# Side-chain edits in a minibinder for the Helicobacter ATP synthase epsilon chain

The target is the ATP synthase epsilon chain from Helicobacter.

Target sequence: MENLTLSIVTPYGSIYNGEVKYVVIPGSEGEFGVFPGHCNLLSLLKVGVIEFENLEGNKGLVAINWGHAQISDTDVNIIADGAVAIAGNTESEIVAAISDAKTLLKEASDDSALFGMVVSRVESDYKNFIK

Starting binder sequence: SKELRKQIAKLLRELNKLVRKYLESEDKEEKKELQKKIIEVIFKIYKKLPESYLKEKEDYYEEIKKNADDAMIFENYVTQFRKLAMKGVLELNN

In silico complex, binder last:
């Protein structure tokens, strides 16, 4: 009961599938955290960023335009219309992922403050996302 | 096939929009109409999925239809069907 299986998919494919310690998701009423043992819940997700930590302690970040999550005690299943994982083996790959995420978020929202906050979060801590 | 993958993806996008409207709605009659539309789009996807998925797609589709009166069960099986369909799109890329 110490792990969640996280699945993030779009109509175009899988963005992430793996075990995580927890995941933070951009619920329509605000961000909230999901840990193992969470009750069953179906939640709407707004434009924002999914943050998780894998079993090795590495953080992951996935930008989404909108979607929903089905949550259980062992699983978090996220279906998004569009998503971009902030991941790569090099700084240039991470920068490219950030650029793609910016495009996704800009197309999904006129909220320039949200766009700036999400970009700032990614850029201020990008070293944690370089593998 | 590339064309079949595109057709399924378009239907999955339509389904995403319908499920969003369903979850946002607070009107019971609107939710019932949206359930009917969701089932219709699921059937269109069902017909396009490979026969290798026959048992799983049939099981999920029947549970979706059978459980329209129980929102939690309906929503769960709709999610399972969507994950199956998205897996099928990935395999059609091979």
């Amino acid at each position: 009961m110490e792990n969640l299986t996280l699945s993030i998919v779009t109509p175009y494919g899988s963005i992430y599938n793996g075990e995580v310690k927890y995941v933070v998701i951009p619920g329509s009423e605000g961000e909230f955290g999901v840990f193992p043992g969470h009750c069953n819940l179906l939640s709407l997700l707004k434009v924002g960023v999914i943050e998780f930590e894998n079993l090795e302690g590495n953080k992951g970040l996935v930008a989404i335009n909108w979607g929903h999550a089905q949550i259980s005690d062992t699983d978090v299943n996220i279906i998004a219309d569009g998503a971009v994982a902030i991941a790569g083996n090099t700084e240039s790959e991470i920068v490219a992922a950030i650029s793609d995420a910016k495009t996704l978020l800009k197309e999904a929202s006129d909220d320039s403050a949200l766009f700036g906050m999400v970009v700032s979060r990614v850029e201020s801590d990008y070293k944690n996302f370089i593998k | 096939s590339k064309e079949l993958r595109k057709q399924i993806a378009k239907l999955l996008r339509e389904l995403n929009k319908l499920v969003r409207k369903y979850l946002e709605s607070e009107d019971k009659e609107e939710k019932k109409e949206l359930q009917k539309k969701i089932i219709e789009v699921i059937f269109k996807i069902y017909k396009k999925l490979p026969e290798s998925y026959l048992k799983e797609k049939e099981d999920y589709y029947e549970e979706i239809k059978k459980n329209a009166d129980d929102a939690m069960i309906f929503e769960n099986y709709v999610t399972q069907f969507r994950k199956l369909a998205m897996k099928g799109v990935l395999e059609l890329n091979n």

All structures and binding effects described here are computed predictions, not laboratory measurements.

## 1. What does Glu24Asp do in the binder's first helix?

It is predicted to diminish binding. Glu24 only grazes target Leu44, and the aspartate variant cannot be placed reliably on the target, so contacts offer no explanation. Aspartate's lower tendency to form helices may contribute. The starting design remains the parent sequence, the best so far and the basis for the next round.

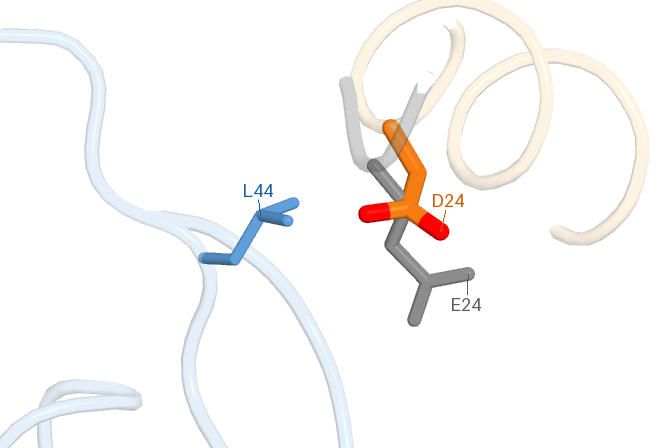
Glu24Asp beside target Leu44, with the old side chain gray, the new one orange and the target's residues blue. Throughout, dashed lines are the polar contacts of just the one model drawn; the text goes by what most predictions agree on, which may be fewer bonds.

## 2. How does Met86Val fare in the fourth helix?

It ranks far higher and becomes the parent sequence. Methionine lies against target Val9, Thr10, Pro11 and Ile79, whereas valine touches target Val9 and Gly13. Binder Arg13 also loses its hydrogen bond to target Tyr12. The lost contacts do not explain a gain, but a compact hydrophobic group may fit this strand-and-loop surface more comfortably.

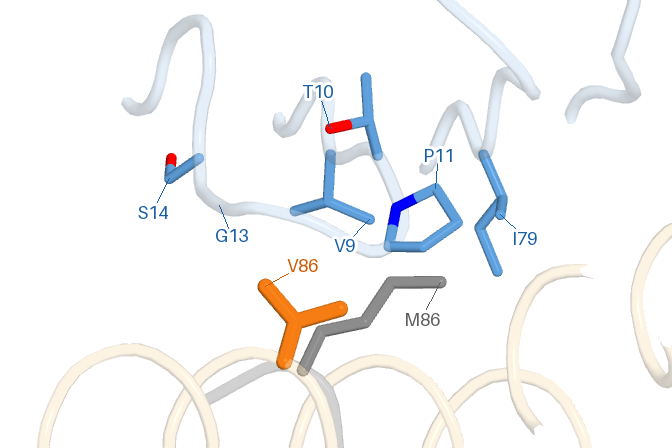
Met86Val with target Val9, Thr10, Pro11, Gly13 and Ile79.

## 3. What happens with Leu23Glu in the first helix?

The predicted effect is strongly negative. Leucine rests against target Leu42, Leu44 and His68, while the glutamate variant has no dependable binding arrangement. A charge is probably costly to bury against this largely nonpolar patch, and Leu23 stays.

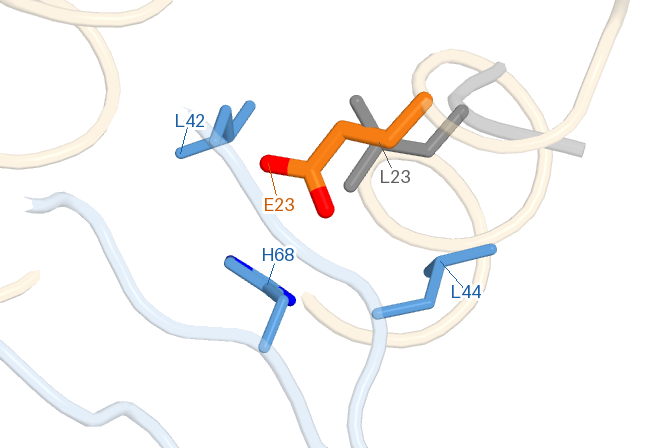
Leu23Glu laid onto the parent's pose, with target Leu42, Leu44 and His68.

## 4. How does Lys83His affect the fourth helix's contacts?

The modelled interface deteriorates, so lysine is retained. Lys83 touches and hydrogen-bonds to Asn77 on a target strand. Histidine bonds to target Ser7 instead and contacts target Val9, Asn77 and Ile79. The wider contact apparently cannot make up for losing the Asn77 bond or lysine's positive charge.

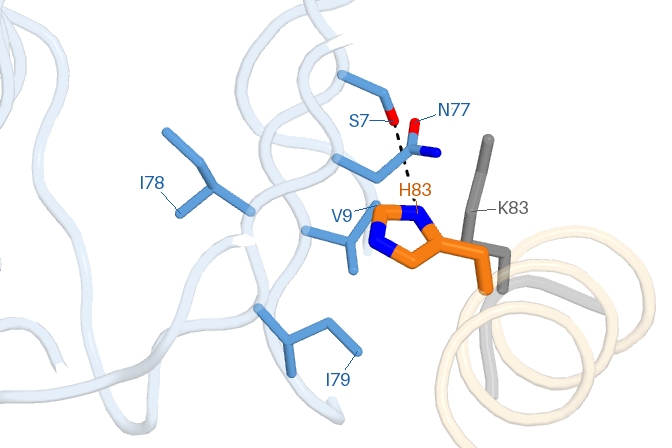
Lys83His among target Ser7, Val9, Asn77 and Ile79.

## 5. What does a positive charge do in Leu23Lys?

This variant ranks far lower and is dropped. Where leucine meets target Leu42, Leu44 and His68, lysine leaves the binder's placement uncertain. Since both charges fare badly, the likely problem is the loss of a nonpolar partner for the target's leucines.

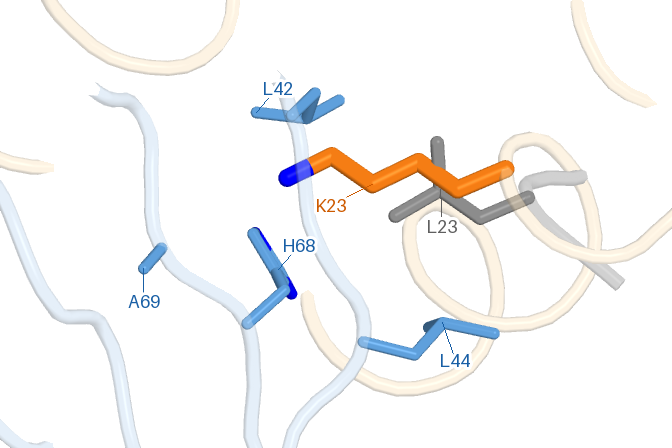
Leu23Lys overlaid on the parent's pose, near target Leu42, Leu44, His68 and Ala69.

## 6. What comes of Lys17Tyr in the first helix?

Predicted binding is essentially unchanged, and the parent sequence stands. Lysine lies against Trp66 in a target loop, while tyrosine only brushes it. Aromatic rings can stack, but this pair appears too loosely associated to benefit.

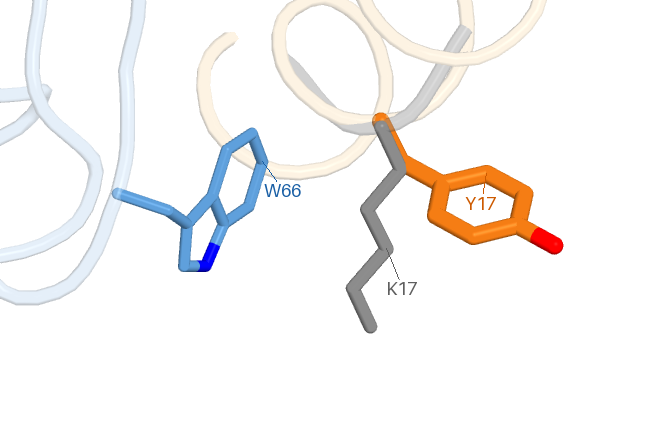
Lys17Tyr next to target Trp66.

## 7. Where does Thr79Asn, in the fourth helix, rank?

It ranks far lower, and threonine stays. Thr79 sits against target Gln70, whereas asparagine hydrogen-bonds to both His68 and Gln70 on that strand. Those bonds may not repay the cost of stripping water from the amide and giving up threonine's methyl group.

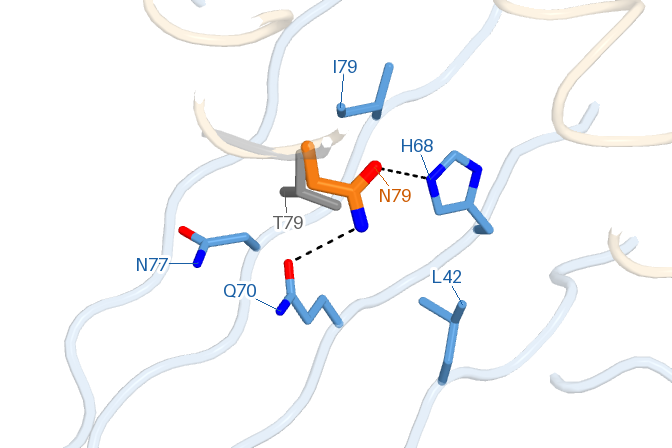
Thr79Asn with target Leu42, His68, Gln70, Asn77 and Ile79.

## 8. What follows the charge reversal Lys83Glu?

It is predicted to diminish binding sharply and is not kept. Glutamate still touches target Asn77 but lacks lysine's hydrogen bond. Both replacements at this position lose that bond and a full positive charge, suggesting that one or both features matter.

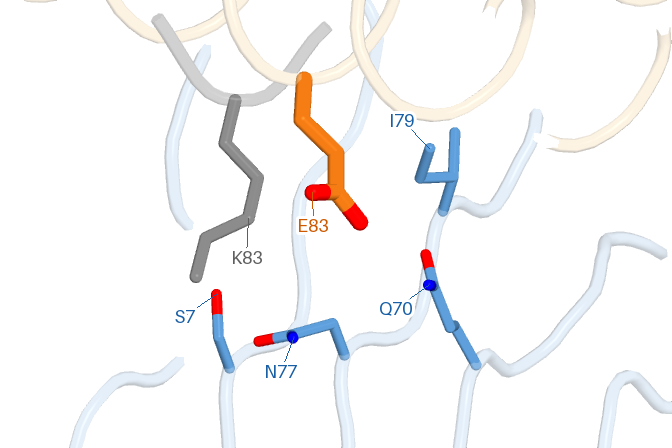
Lys83Glu facing target Ser7, Gln70, Asn77 and Ile79.

## 9. How does Lys17Arg compare with the parent sequence?

The two rank about level, so lysine remains. Arginine preserves the charge but makes only glancing contact with target Trp66. As with tyrosine, loosening this contact costs little, which suggests that binder position 17 contributes only modestly.

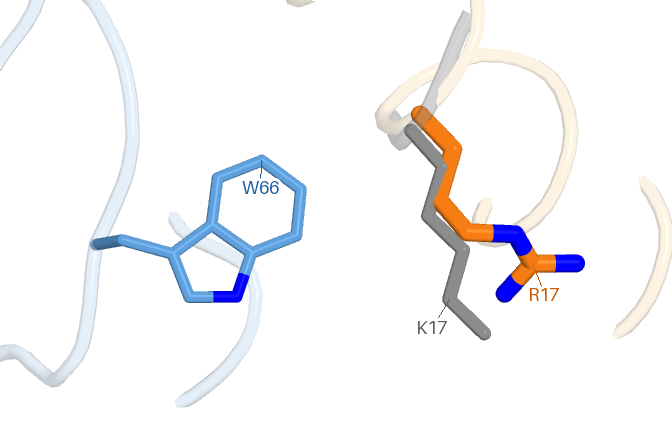
Lys17Arg beside target Trp66.

## 10. What is the effect of Ala9Val in the first helix?

It is predicted to boost binding and joins Met86Val in the parent sequence. Like alanine, valine touches Pro11 and Tyr12 in a target loop. Binder Arg13 regains its hydrogen bond to target Tyr12, and binder Val89 now meets the same ring. The extra nonpolar bulk may seat this loop more snugly between the helices.

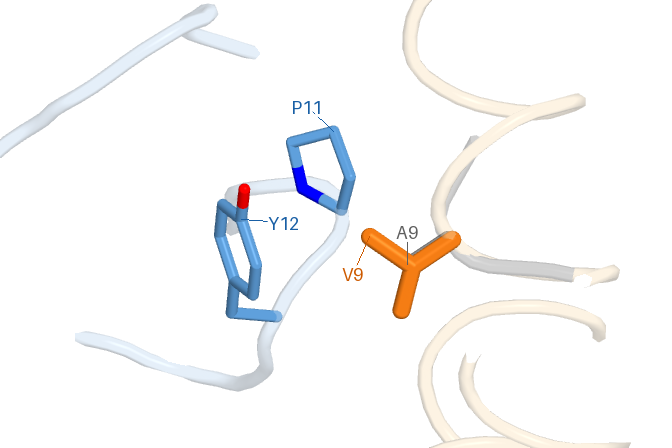
Ala9Val with target Pro11 and Tyr12.

## 11. What does Leu23Met change?

The modelled interface holds steady, and leucine is retained. Methionine keeps the contacts with target Leu42, Leu44 and His68 and adds target Ser43. Set beside the charged variants, this suggests that hydrophobic character matters more here than exact shape.

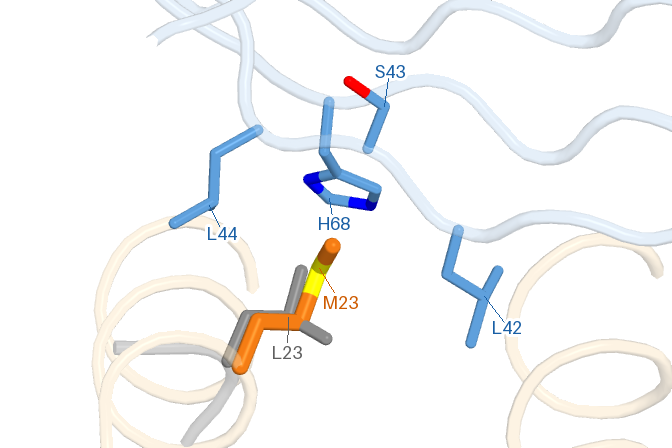
Leu23Met against target Leu42, Ser43, Leu44 and His68.

## 12. How does Leu12Asn play out in the first helix?

The predicted effect is negative, so the edit is dropped. Both side chains touch target Pro11, and asparagine also hydrogen-bonds to its backbone. Binder Asn16 gains a bond to the backbone of target Ala80.

However, binder Val9 loses contact with target Pro11, and binder Arg13 loses both its hydrogen bond to target Tyr12 and its salt bridge to target Asp81. Leucine against the proline ring probably helps keep these neighbors aligned.

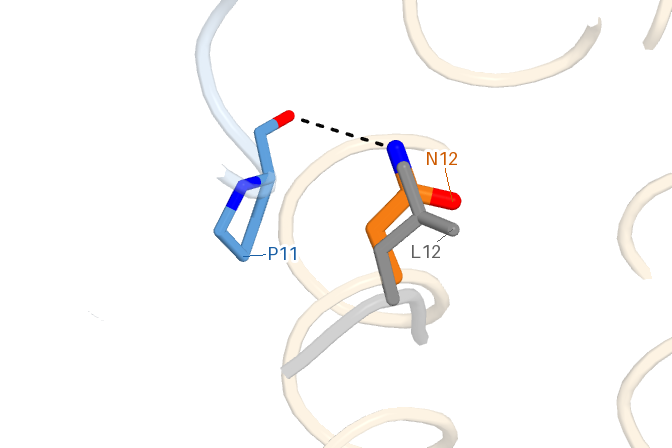
Leu12Asn next to target Pro11.

## 13. What does Val19Gln do in the first helix?

Its predicted effect is neutral, and valine stays. Either residue contacts target His68. With glutamine, binder Arg20 reaches target Leu44 and hydrogen-bonds to the backbones of target Leu45 and Gly67. Meanwhile, binder Arg82 loses its bond to target His68, and binder Lys83 no longer presses against target Asn77. These changes may cancel out.

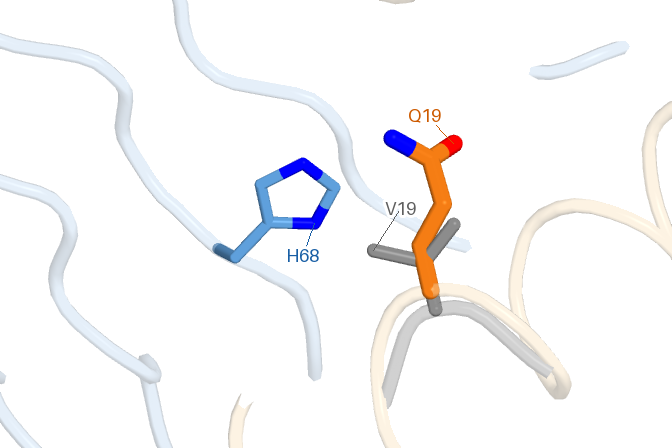
Val19Gln beside target His68.

## 14. How does the binder respond to Val9Arg?

The modelled interface deteriorates, and valine is kept. Arginine retains contact with target Tyr12 but not target Pro11, and binder Val89 parts from that tyrosine. This loop seems to prefer a short nonpolar side chain to a long charged one.

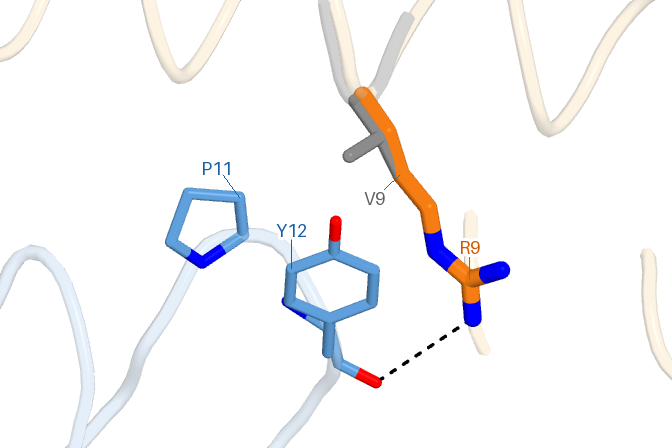
Val9Arg with target Pro11 and Tyr12.

## 15. What results from Glu24Trp?

The ranking hardly moves, and the parent sequence is unchanged. Tryptophan rests against target Leu44, which glutamate only skims. The fuller contact brings no evident benefit, perhaps because it lies at the edge of the interface.

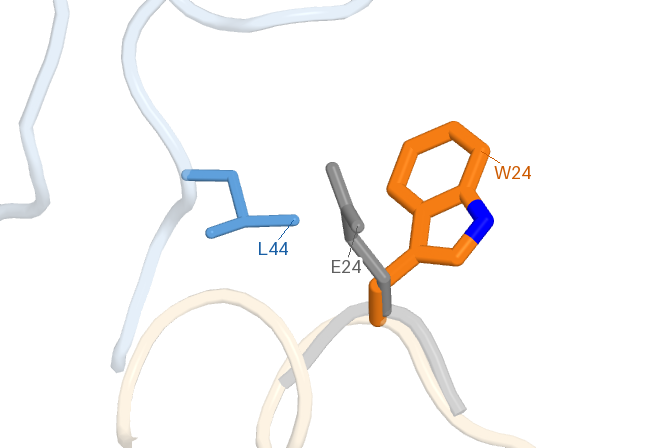
Glu24Trp alongside target Leu44.

## 16. How does Arg82Ile fare in the fourth helix?

The modelled interface improves, and the edit enters the parent sequence. Arginine touches target His68 and Ile79 and hydrogen-bonds to the histidine, while isoleucine keeps only the Ile79 contact. Elsewhere, binder Arg20, Asn76 and Thr79 settle against target Leu44, Gln70 and Ile79, respectively. A shorter hydrophobic side chain may let the helices lie closer to the target's strands.

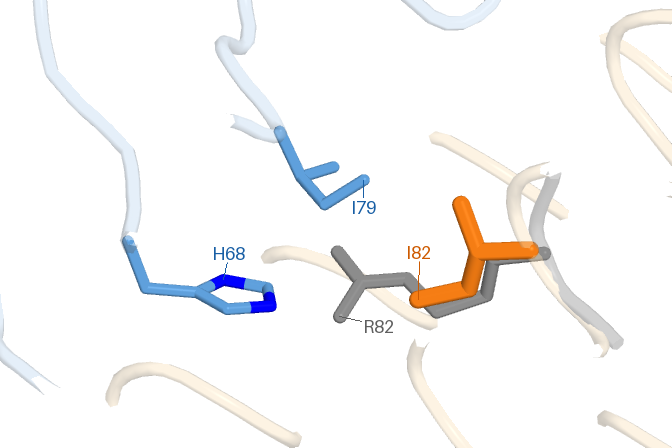
Arg82Ile with target His68 and Ile79.

## 17. What happens with Ala71Glu in the fourth helix?

It is predicted to diminish binding greatly, so alanine stays. Neither residue makes a consistent target contact, so contacts do not explain the result. A larger, charged side chain might disturb the binder's own fold.

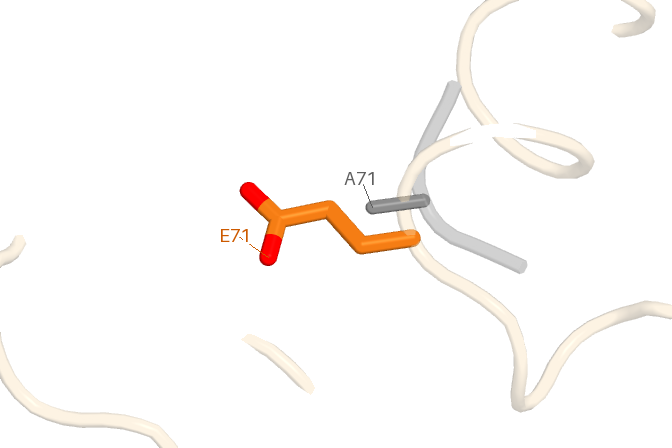
Ala71Glu with the old binder laid onto the new pose and no target residue near enough to draw.

## What does this target want from a binder?

The highest-ranked design carries Ala9Val/Arg82Ile/Met86Val. It ranks far higher than the start, and its interface is predicted with confidence.

Final binder sequence: SKELRKQIVKLLRELNKLVRKYLESEDKEEKKELQKKIIEVIFKIYKKLPESYLKEKEDYYEEIKKNADDAMIFENYVTQFIKLAVKGVLELNN

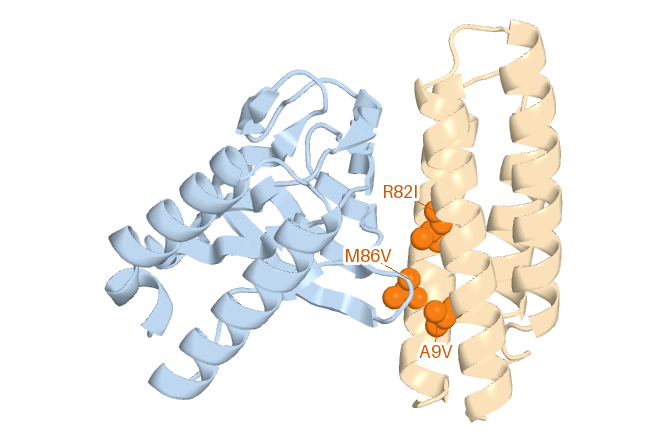
The whole final complex, with the target pale blue, the binder pale orange and the Ala9Val/Arg82Ile/Met86Val side chains as orange spheres.

On the binder's first helix, the predictions favor nonpolar side chains at two patches. Binder Val9 and Leu12 cover the target loop around Pro11, while neighboring Arg13 forms a salt bridge to target Asp81. Leucine or methionine at binder position 23 covers target Leu42, Leu44 and His68. Positions 17 and 19 tolerate the replacements tried, and position 24 accepts glutamate or tryptophan.

On the fourth helix, they favor compact, branched side chains: Thr79 against target Gln70 and Ile79, Ile82 against target Ile79, and Val86 against target Val9 and Gly13. Binder Lys83 adds a hydrogen bond to target Asn77.

The predictions argue against a charge at binder position 23, arginine at 9, asparagine at 12 or 79, aspartate at 24, glutamate at 71, and histidine or glutamate at 83. Across these rounds, a close nonpolar fit appears to do more for predicted binding than extra hydrogen bonds.